User: The target is DUF7296 domain-containing protein.

Target sequence: MYFTFYQSNPGGFTIVNDSVCDVVIIETDTADQANKKAEEIGIYFDGCSTGNDCPCCGDRWDAQYSDDKGTEEPELYGVPVYEVKSGLFRSQAYIYHLDGTKEVVNFRDN

Starting minibinder: SKEEAKKMIEEGFEKAKKGKLTEEAFKNLIKSVKNKGLGEEFLEVLFENFGADEPMLLGFMNAFEDPDDITKIRNARTAFLELYRRAASQ

Backbone model:
Amino acid sequence: MYFTFYQSNPGGFTIVNDSVCDVVIIETDTADQANKKAEEIGIYFDGCSTGNDCPCCGDRWDAQYSDDKGTEEPELYGVPVYEVKSGLFRSQAYIYHLDGTKEVVNFRDN
Amino acid sequence: SKEEAKKMIEEGFEKAKKGKLTEEAFKNLIKSVKNKGLGEEFLEVLFENFGADEPMLLGFMNAFEDPDDITKIRNARTAFLELYRRAASQ
């Protein structure tokens, strides 16, 4: 099942590197496994409580709810990621598949 | 009207600021917007004033179509909270 992690922009910016970008989608069996894999990749949760994020700006990342079932394919807000056309604010997603492969989906492939 | 939809969005953002925009509270917001016939205005304000993009707008549309679907409500609430955080970070 796929679990989508959306990056907010505390401080007015998002972190983009080889491991994370604006949208990171992780394939695991459960939401708790997805959260664990996300931390191994470099995603951090509770940033305001831990001092990684300013309370006035909010958390950069949110963990999946433990009862979240995920989706059978990678999605943004219920829309299949392969069907998303880029706006000005998002250009790509990273997908970490269960087999250990990383896929980059470029929304501007038209 | 767009002004009424904007006020509803701002009330939702105020609940988010206080940590009170639960799934049930967000579901009630969506139902209220739908019952008032303000769905289009709600989406227009989110797009024009708060920077919602295509997948977010589709997520809100899905929630309006079936606000009793917990998955659709969670998707839309996630988008709504992201827009709140963008506005709050400025």
């Amino acid at each position: 099942m796929y679990f989508t992690f959306y990056q907010s922009n505390p401080g007015g910016f998002t972190i983009v590197n080889d491991s994370v970008c604006d949208v990171v989608i992780i394939e695991t069996d459960t939401a708790d496994q997805a959260n664990k894999k996300a931390e191994e990749i470099g995603i951090y949760f509770d940033g305001c409580s831990t001092g990684n994020d300013c309370p006035c700006c909010g958390d950069r990342w949110d963990a999946q709810y433990s009862d979240d079932k995920g989706t059978e394919e990678p999605e943004l807000y219920g829309v299949p990621v392969y069907e998303v056309k880029s706006g000005l604010f998002r250009s790509q997603a990273y997908i970490y598949h269960l087999d250990g492969t990383k896929e980059v989906v470029n929304f501007r492939d038209n | 009207s767009k002004e009424e939809a904007k006020k509803m969005i701002e009330e939702g953002f105020e609940k988010a600021k206080k940590g009170k925009l639960t799934e049930e509270a967000f579901k009630n917001l969506i139902k209220s917007v739908k019952n008032k016939g303000l769905g289009e205005e709600f989406l227009e304000v989110l797009f024009e004033n708060f920077g919602a993009d295509e997948p977010m707008l589709l997520g809100f549309m899905n929630a309006f179509e079936d606000p009793d679907d917990i998955t659709k409500i969670r998707n839309a609430r996630t988008a709504f909270l992201e827009l709140y955080r963008r506005a709050a970070s400025q």

Reply: All the structures and effects on binding discussed here are computed, not measured.

User: What does A79I+R85H do to the starting binder?

Reply: The pair is predicted to be harmless but brings no gain, so the starting design remains the current lead. Binder Ile79 rests against target Tyr77, as alanine does. His85 gives up the arginine's contact with target Ser8 and its salt bridge to Asp62. Other contacts shift too, and new hydrogen bonds from binder Glu23, Asp53 and Asn75 may offset the losses.

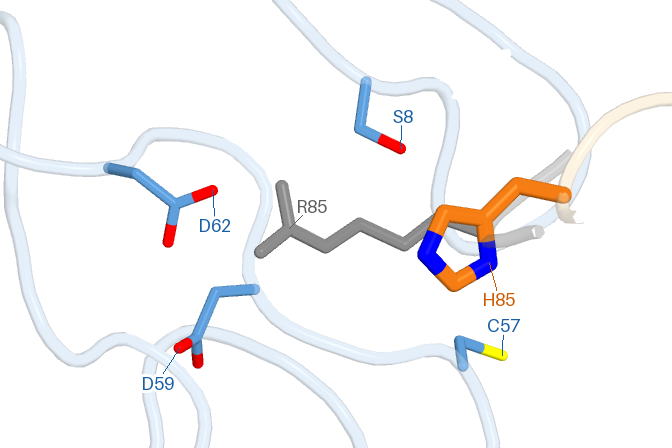
R85H beside target Ser8, Asp59 and Asp62, with the old side chain gray, the new one orange and target residues blue. In every panel, a dashed line is a polar contact in that particular model; the text counts only contacts that most of the models share.

User: And A79L alone?

Reply: Predicted affinity decreases. Binder Ala79, in helix 5, lies against target Tyr77, and with leucine there the binder cannot be placed reliably. Isoleucine is tolerated in the previous variant, so the trouble may be leucine's shape more than its size.

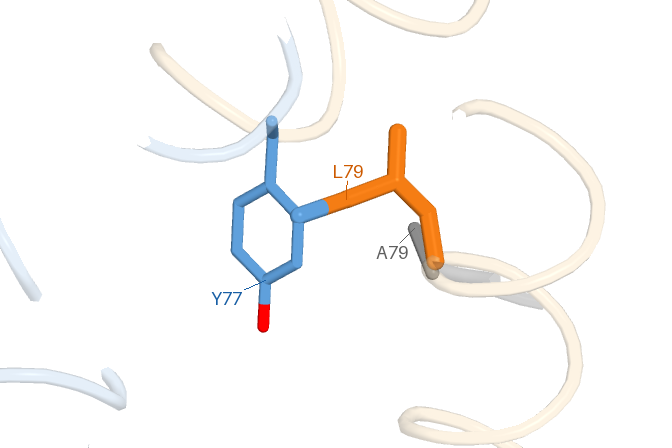
A79L next to target Tyr77.

User: What about S89D?

Reply: Predicted affinity is essentially unchanged. Ser89, near the binder's C-terminus, only grazes the target loop from Asn9 to Gly12. Aspartate hydrogen-bonds to that loop's backbone at Gly11 and Gly12, but binder Arg77 loses its hydrogen bond to target Tyr65, perhaps cancelling the benefit. The swap is not kept.

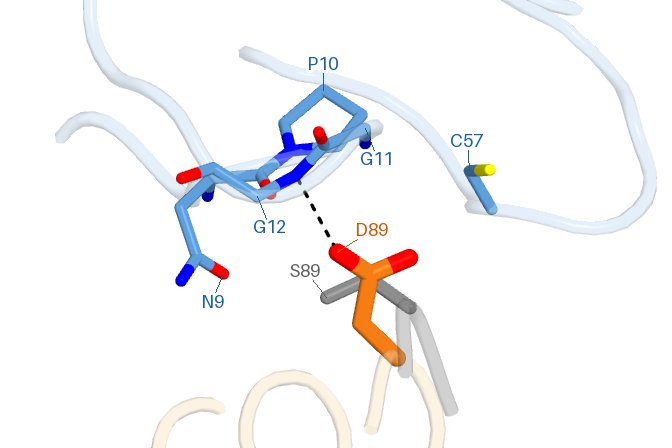
S89D with target Asn9, Pro10, Gly11 and Gly12.

User: How does D53A+M56Q fare?

Reply: It is computed to be unfavorable. In the current lead, Asp53 reaches from a loop to form a salt bridge with target Arg90, while binder Met56 leans on target Tyr77. The variant has no dependable modelled arrangement. Either losing the charge or putting a polar amide beside the ring could be responsible.

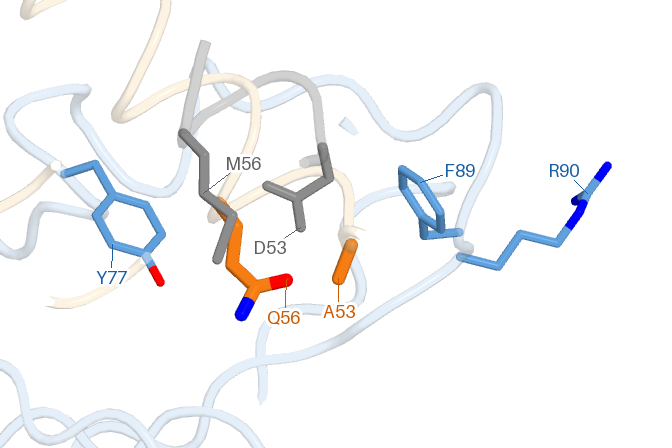
D53A+M56Q near target Tyr77, Phe89 and Arg90.

User: What happens with G59I?

Reply: This swap is predicted to destabilize the complex. Gly59, in the binder's helix 4, just brushes target Tyr77. A bulky, branched side chain may not fit there, though the variant's structure is too uncertain to show a clash.

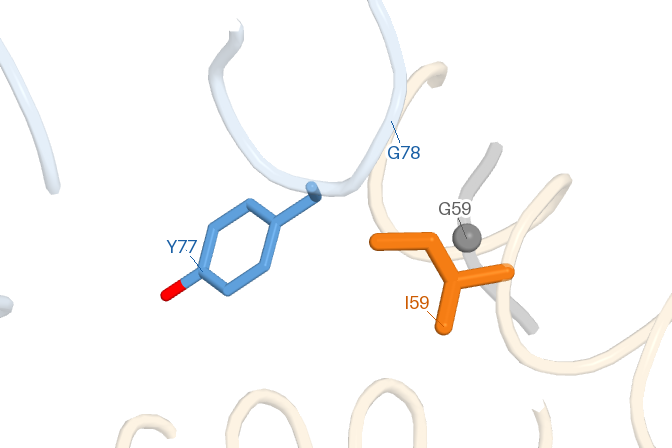
G59I beside target Tyr77 and Gly78.

User: And N75R?

Reply: Predicted affinity increases, and this variant becomes the current lead. Binder Asn75 sits against target Tyr77, whereas the longer, positive arginine forms a salt bridge with target Glu75, a plausible source of the gain. Binder Glu23 also picks up a hydrogen bond to target Tyr65, and binder Pro55 replaces Leu58 against target Val79.

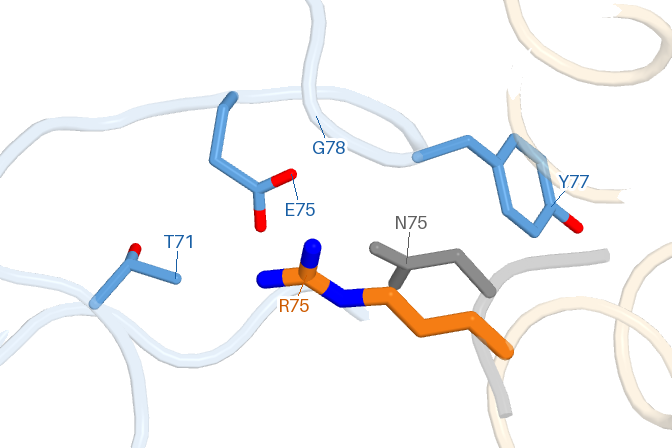
N75R among target Thr71, Glu75, Tyr77 and Gly78.

User: What does adding Y84I+R86S do?

Reply: It is predicted to be very harmful. Binder Tyr84 only skims target Cys56, while binder Arg86 lies against target Phe89, near the like-charged Arg90. Any relief of repulsion seems outweighed, but without a trustworthy model of the variant, neither swap can be singled out.

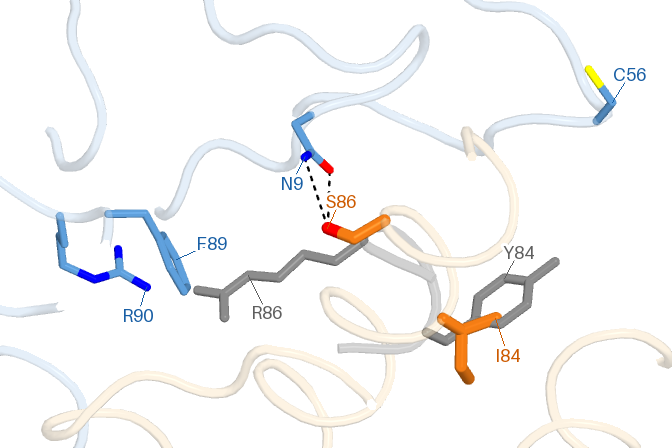
Y84I+R86S with target Asn9, Cys56, Phe89 and Arg90.

User: How about D53E+E54M?

Reply: Predicted affinity decreases sharply. Binder Asp53 pairs with target Arg90, and binder Glu54 has only marginal contact with target Lys85. Glutamate keeps the charge at position 53, so its extra length or the methionine next door may be at fault. The variant's placement is too doubtful to tell.

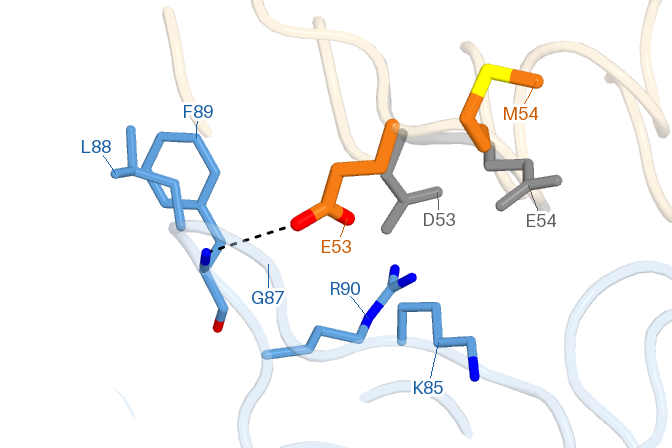
D53E+E54M near target Lys85, Phe89 and Arg90.

User: What comes of E82V?

Reply: It is computed to be strongly favorable, and joins N75R in the current lead. Binder Glu82 has a hydrogen bond to target Tyr77 and a salt bridge to Arg90, while valine only lightly touches target Tyr6, Ser8 and Tyr77. Those contacts alone do not explain the gain. Possibly, stripping water from a carboxylate beside these aromatic rings costs more than its bonds repay. Binder Arg85 also gains contact with target Asp59.

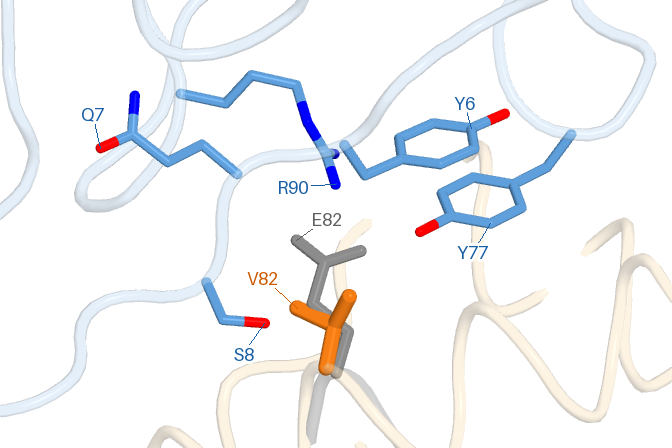
E82V among target Tyr6, Ser8, Tyr77 and Arg90.

User: And P55L+R85K?

Reply: Together they are predicted to destabilize the complex greatly. Binder Leu55 keeps proline's contacts with target Leu76, Tyr77, Val79 and Val84 and adds Arg90, and binder Lys85 retains the salt bridge to target Asp62. Elsewhere, binder Arg74 loses its salt bridge to target Asp68, and binder Thr78 comes away from target Tyr77. These losses may contribute, but this variant cannot separate the two swaps.

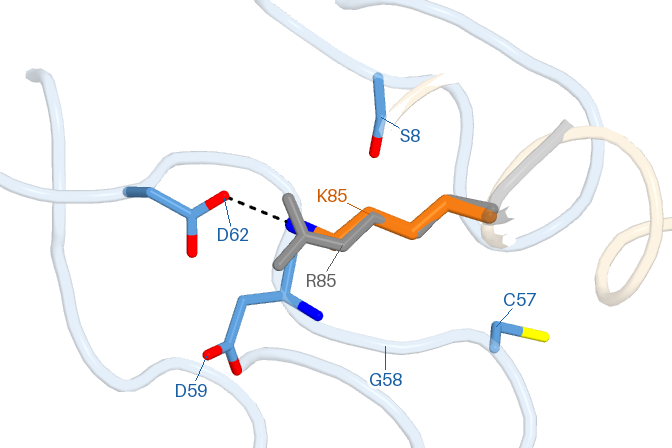
R85K with target Ser8, Asp59 and Asp62.

User: What does P55V do?

Reply: It is computed to be neutral, so the current lead keeps proline. From helix 4, valine still covers target Tyr77, Val79 and Val84, though not Leu76. A compact nonpolar side chain appears sufficient for this hydrophobic patch.

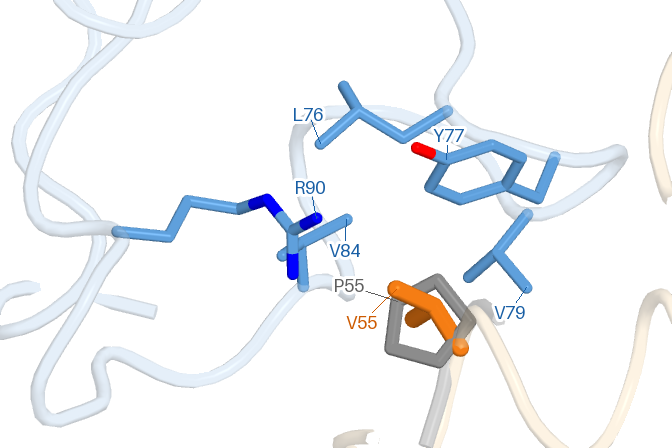
P55V against target Leu76, Tyr77, Val79 and Val84.

User: How does R86V turn out?

Reply: Predicted affinity decreases steeply. Like arginine, binder Val86 contacts target Phe89, and it adds target Asn9 while removing a positive charge near target Arg90. Binder Met56 now reaches that same Phe89. Nothing in these contacts accounts for the drop.

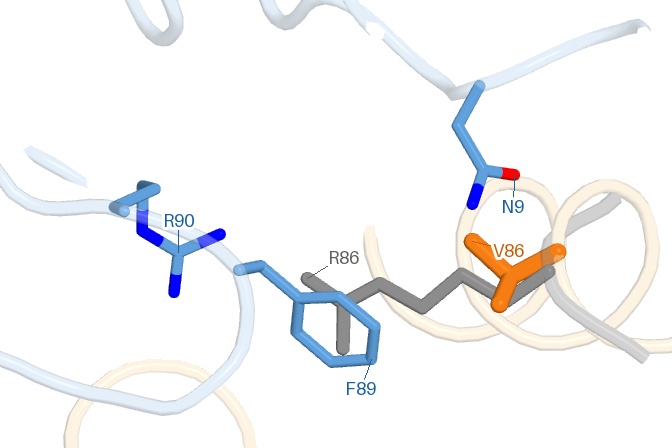
R86V beside target Asn9, Phe89 and Arg90.

User: What about R74N+S89M?

Reply: The pair is computed to be highly unfavorable. In the current lead, Arg74 rests on target Tyr65 and forms salt bridges with target Asp67 and Asp68, while binder Ser89 hydrogen-bonds to the backbone of target Asn9. No convincing complex emerges for the variant. Asparagine lacks the charge and methionine the hydroxyl, so either could matter.

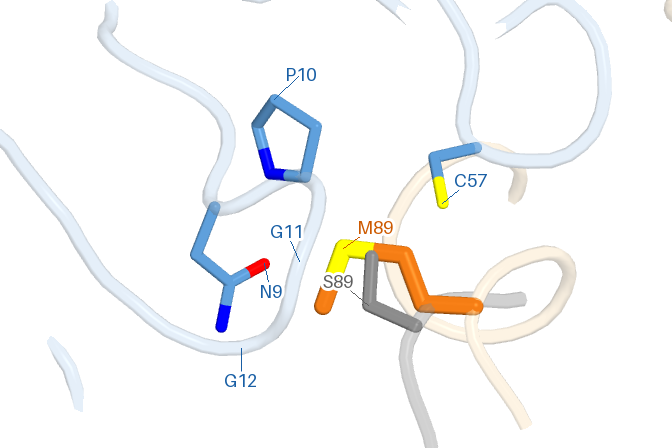
S89M by target Asn9, Pro10, Gly11 and Gly12.

User: And E23V+S89R?

Reply: This variant is predicted to be severely harmful. Glu23, in the binder's helix 2, lies against target Tyr65, which valine hardly reaches. Binder Arg89 trades serine's hydrogen bond with target Asn9 for contact with Gly12. Both changes could contribute.

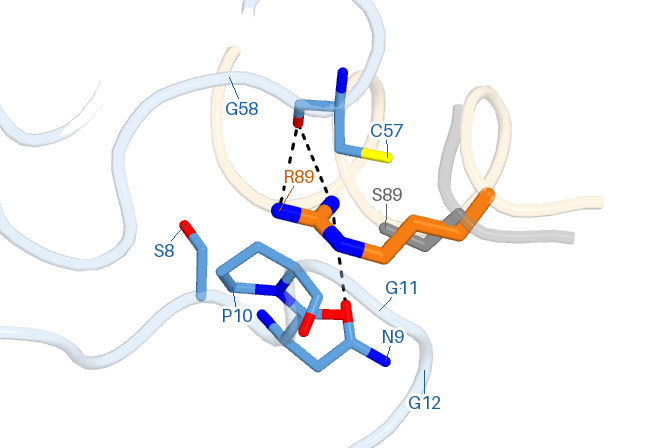
S89R with target Asn9, Gly11, Gly12 and Cys57.

User: What does R85K do by itself?

Reply: It is predicted to destabilize the complex substantially, so it could account for the result of P55L+R85K without help from leucine. Binder Lys85 keeps the contacts with target Ser8 and Asp59 and the salt bridge to Asp62, even adding a hydrogen bond to the Asp59 backbone. The contacts therefore offer no explanation. Arginine's flat, spread-out charge may suit the site better, yet histidine is tolerated alongside A79I, so arginine is not the only option.

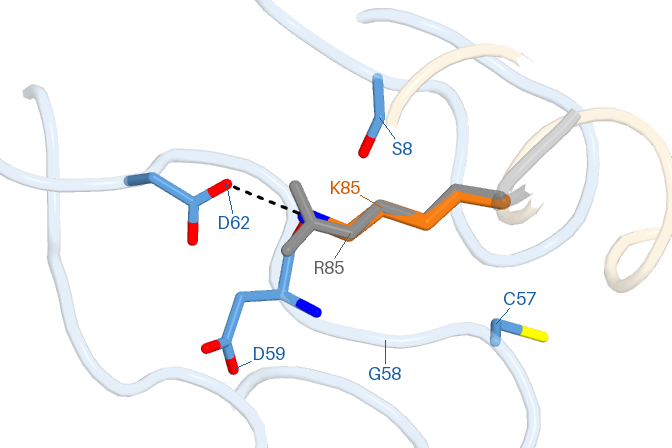
R85K alone, near target Ser8, Gly58, Asp59 and Asp62.

User: How does A16V+G59A fare?

Reply: It is predicted to be helpful, and both swaps enter the current lead. Binder position 16, in helix 1, has no lasting target contact with either side chain, and Ala59, like glycine, just grazes target Tyr77. Binder Arg75 gains contact with target Gly78 but loses its salt bridge to Glu75. Binder Ser89 settles against target Asn9, and binder Pro55 leaves target Leu76. Alanine may steady helix 4, or valine may improve the binder's internal packing, but neither effect is isolated.

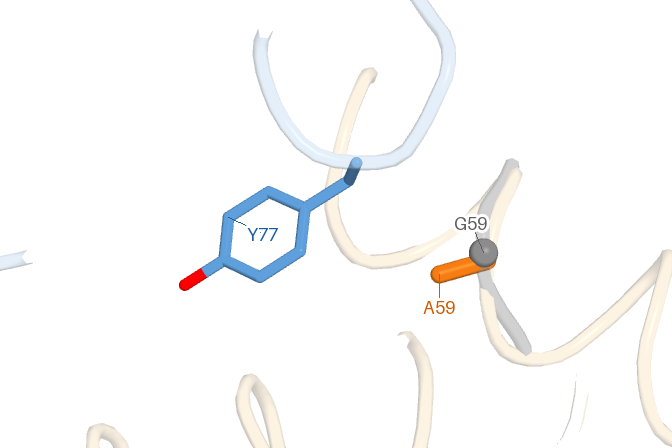
G59A next to target Tyr77.

User: Which design comes out best overall?

Reply: The one carrying A16V+G59A+N75R+E82V, which has a confidently modelled interface and is computed to be far more favorable than the start.

Its sequence: SKEEAKKMIEEGFEKVKKGKLTEEAFKNLIKSVKNKGLGEEFLEVLFENFGADEPMLLAFMNAFEDPDDITKIRRARTAFLVLYRRAASQ

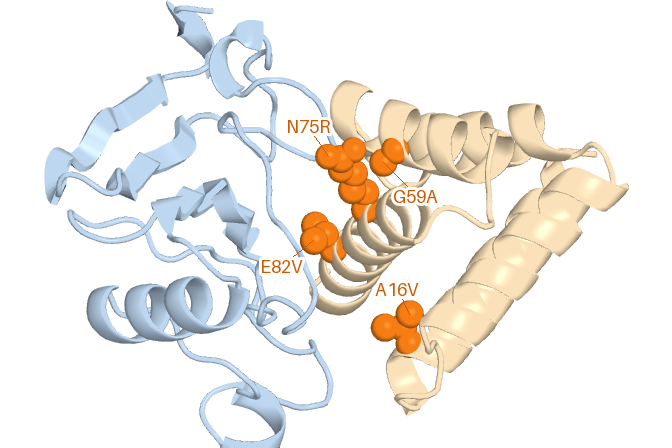
The whole final complex, with the target pale blue, the binder pale orange and side chains that differ from the start as orange spheres.

User: What does this target want from a binder?

Reply: The predictions favor surrounding target Tyr77 with mostly nonpolar surface from helices 4 and 5, supplied by binder Pro55, Met56, Thr78 and Ala79, with Arg75 alongside. Proline or valine at position 55 also covers target Val79 and Val84. At position 82, valine is much preferred to glutamate, the clearest predicted gain from a single swap.

Around that center, they favor charged and polar partners. Binder Arg74 pairs with target Asp67 and Asp68, binder Arg85 with target Asp62, and binder Asp53 with target Arg90. Binder Arg77 and Ser89 hydrogen-bond to target Tyr65 and the Asn9 backbone, respectively, and aspartate is also tolerated at 89. Binder Arg86 is favored against target Phe89 despite the positive charge nearby.

The predictions argue against isoleucine at binder position 59, leucine at 79, lysine at 85 and valine at 86. Replacing Asp53 or Arg74, or putting a long side chain at 89, also looks unfavorable, though that evidence comes only from paired swaps.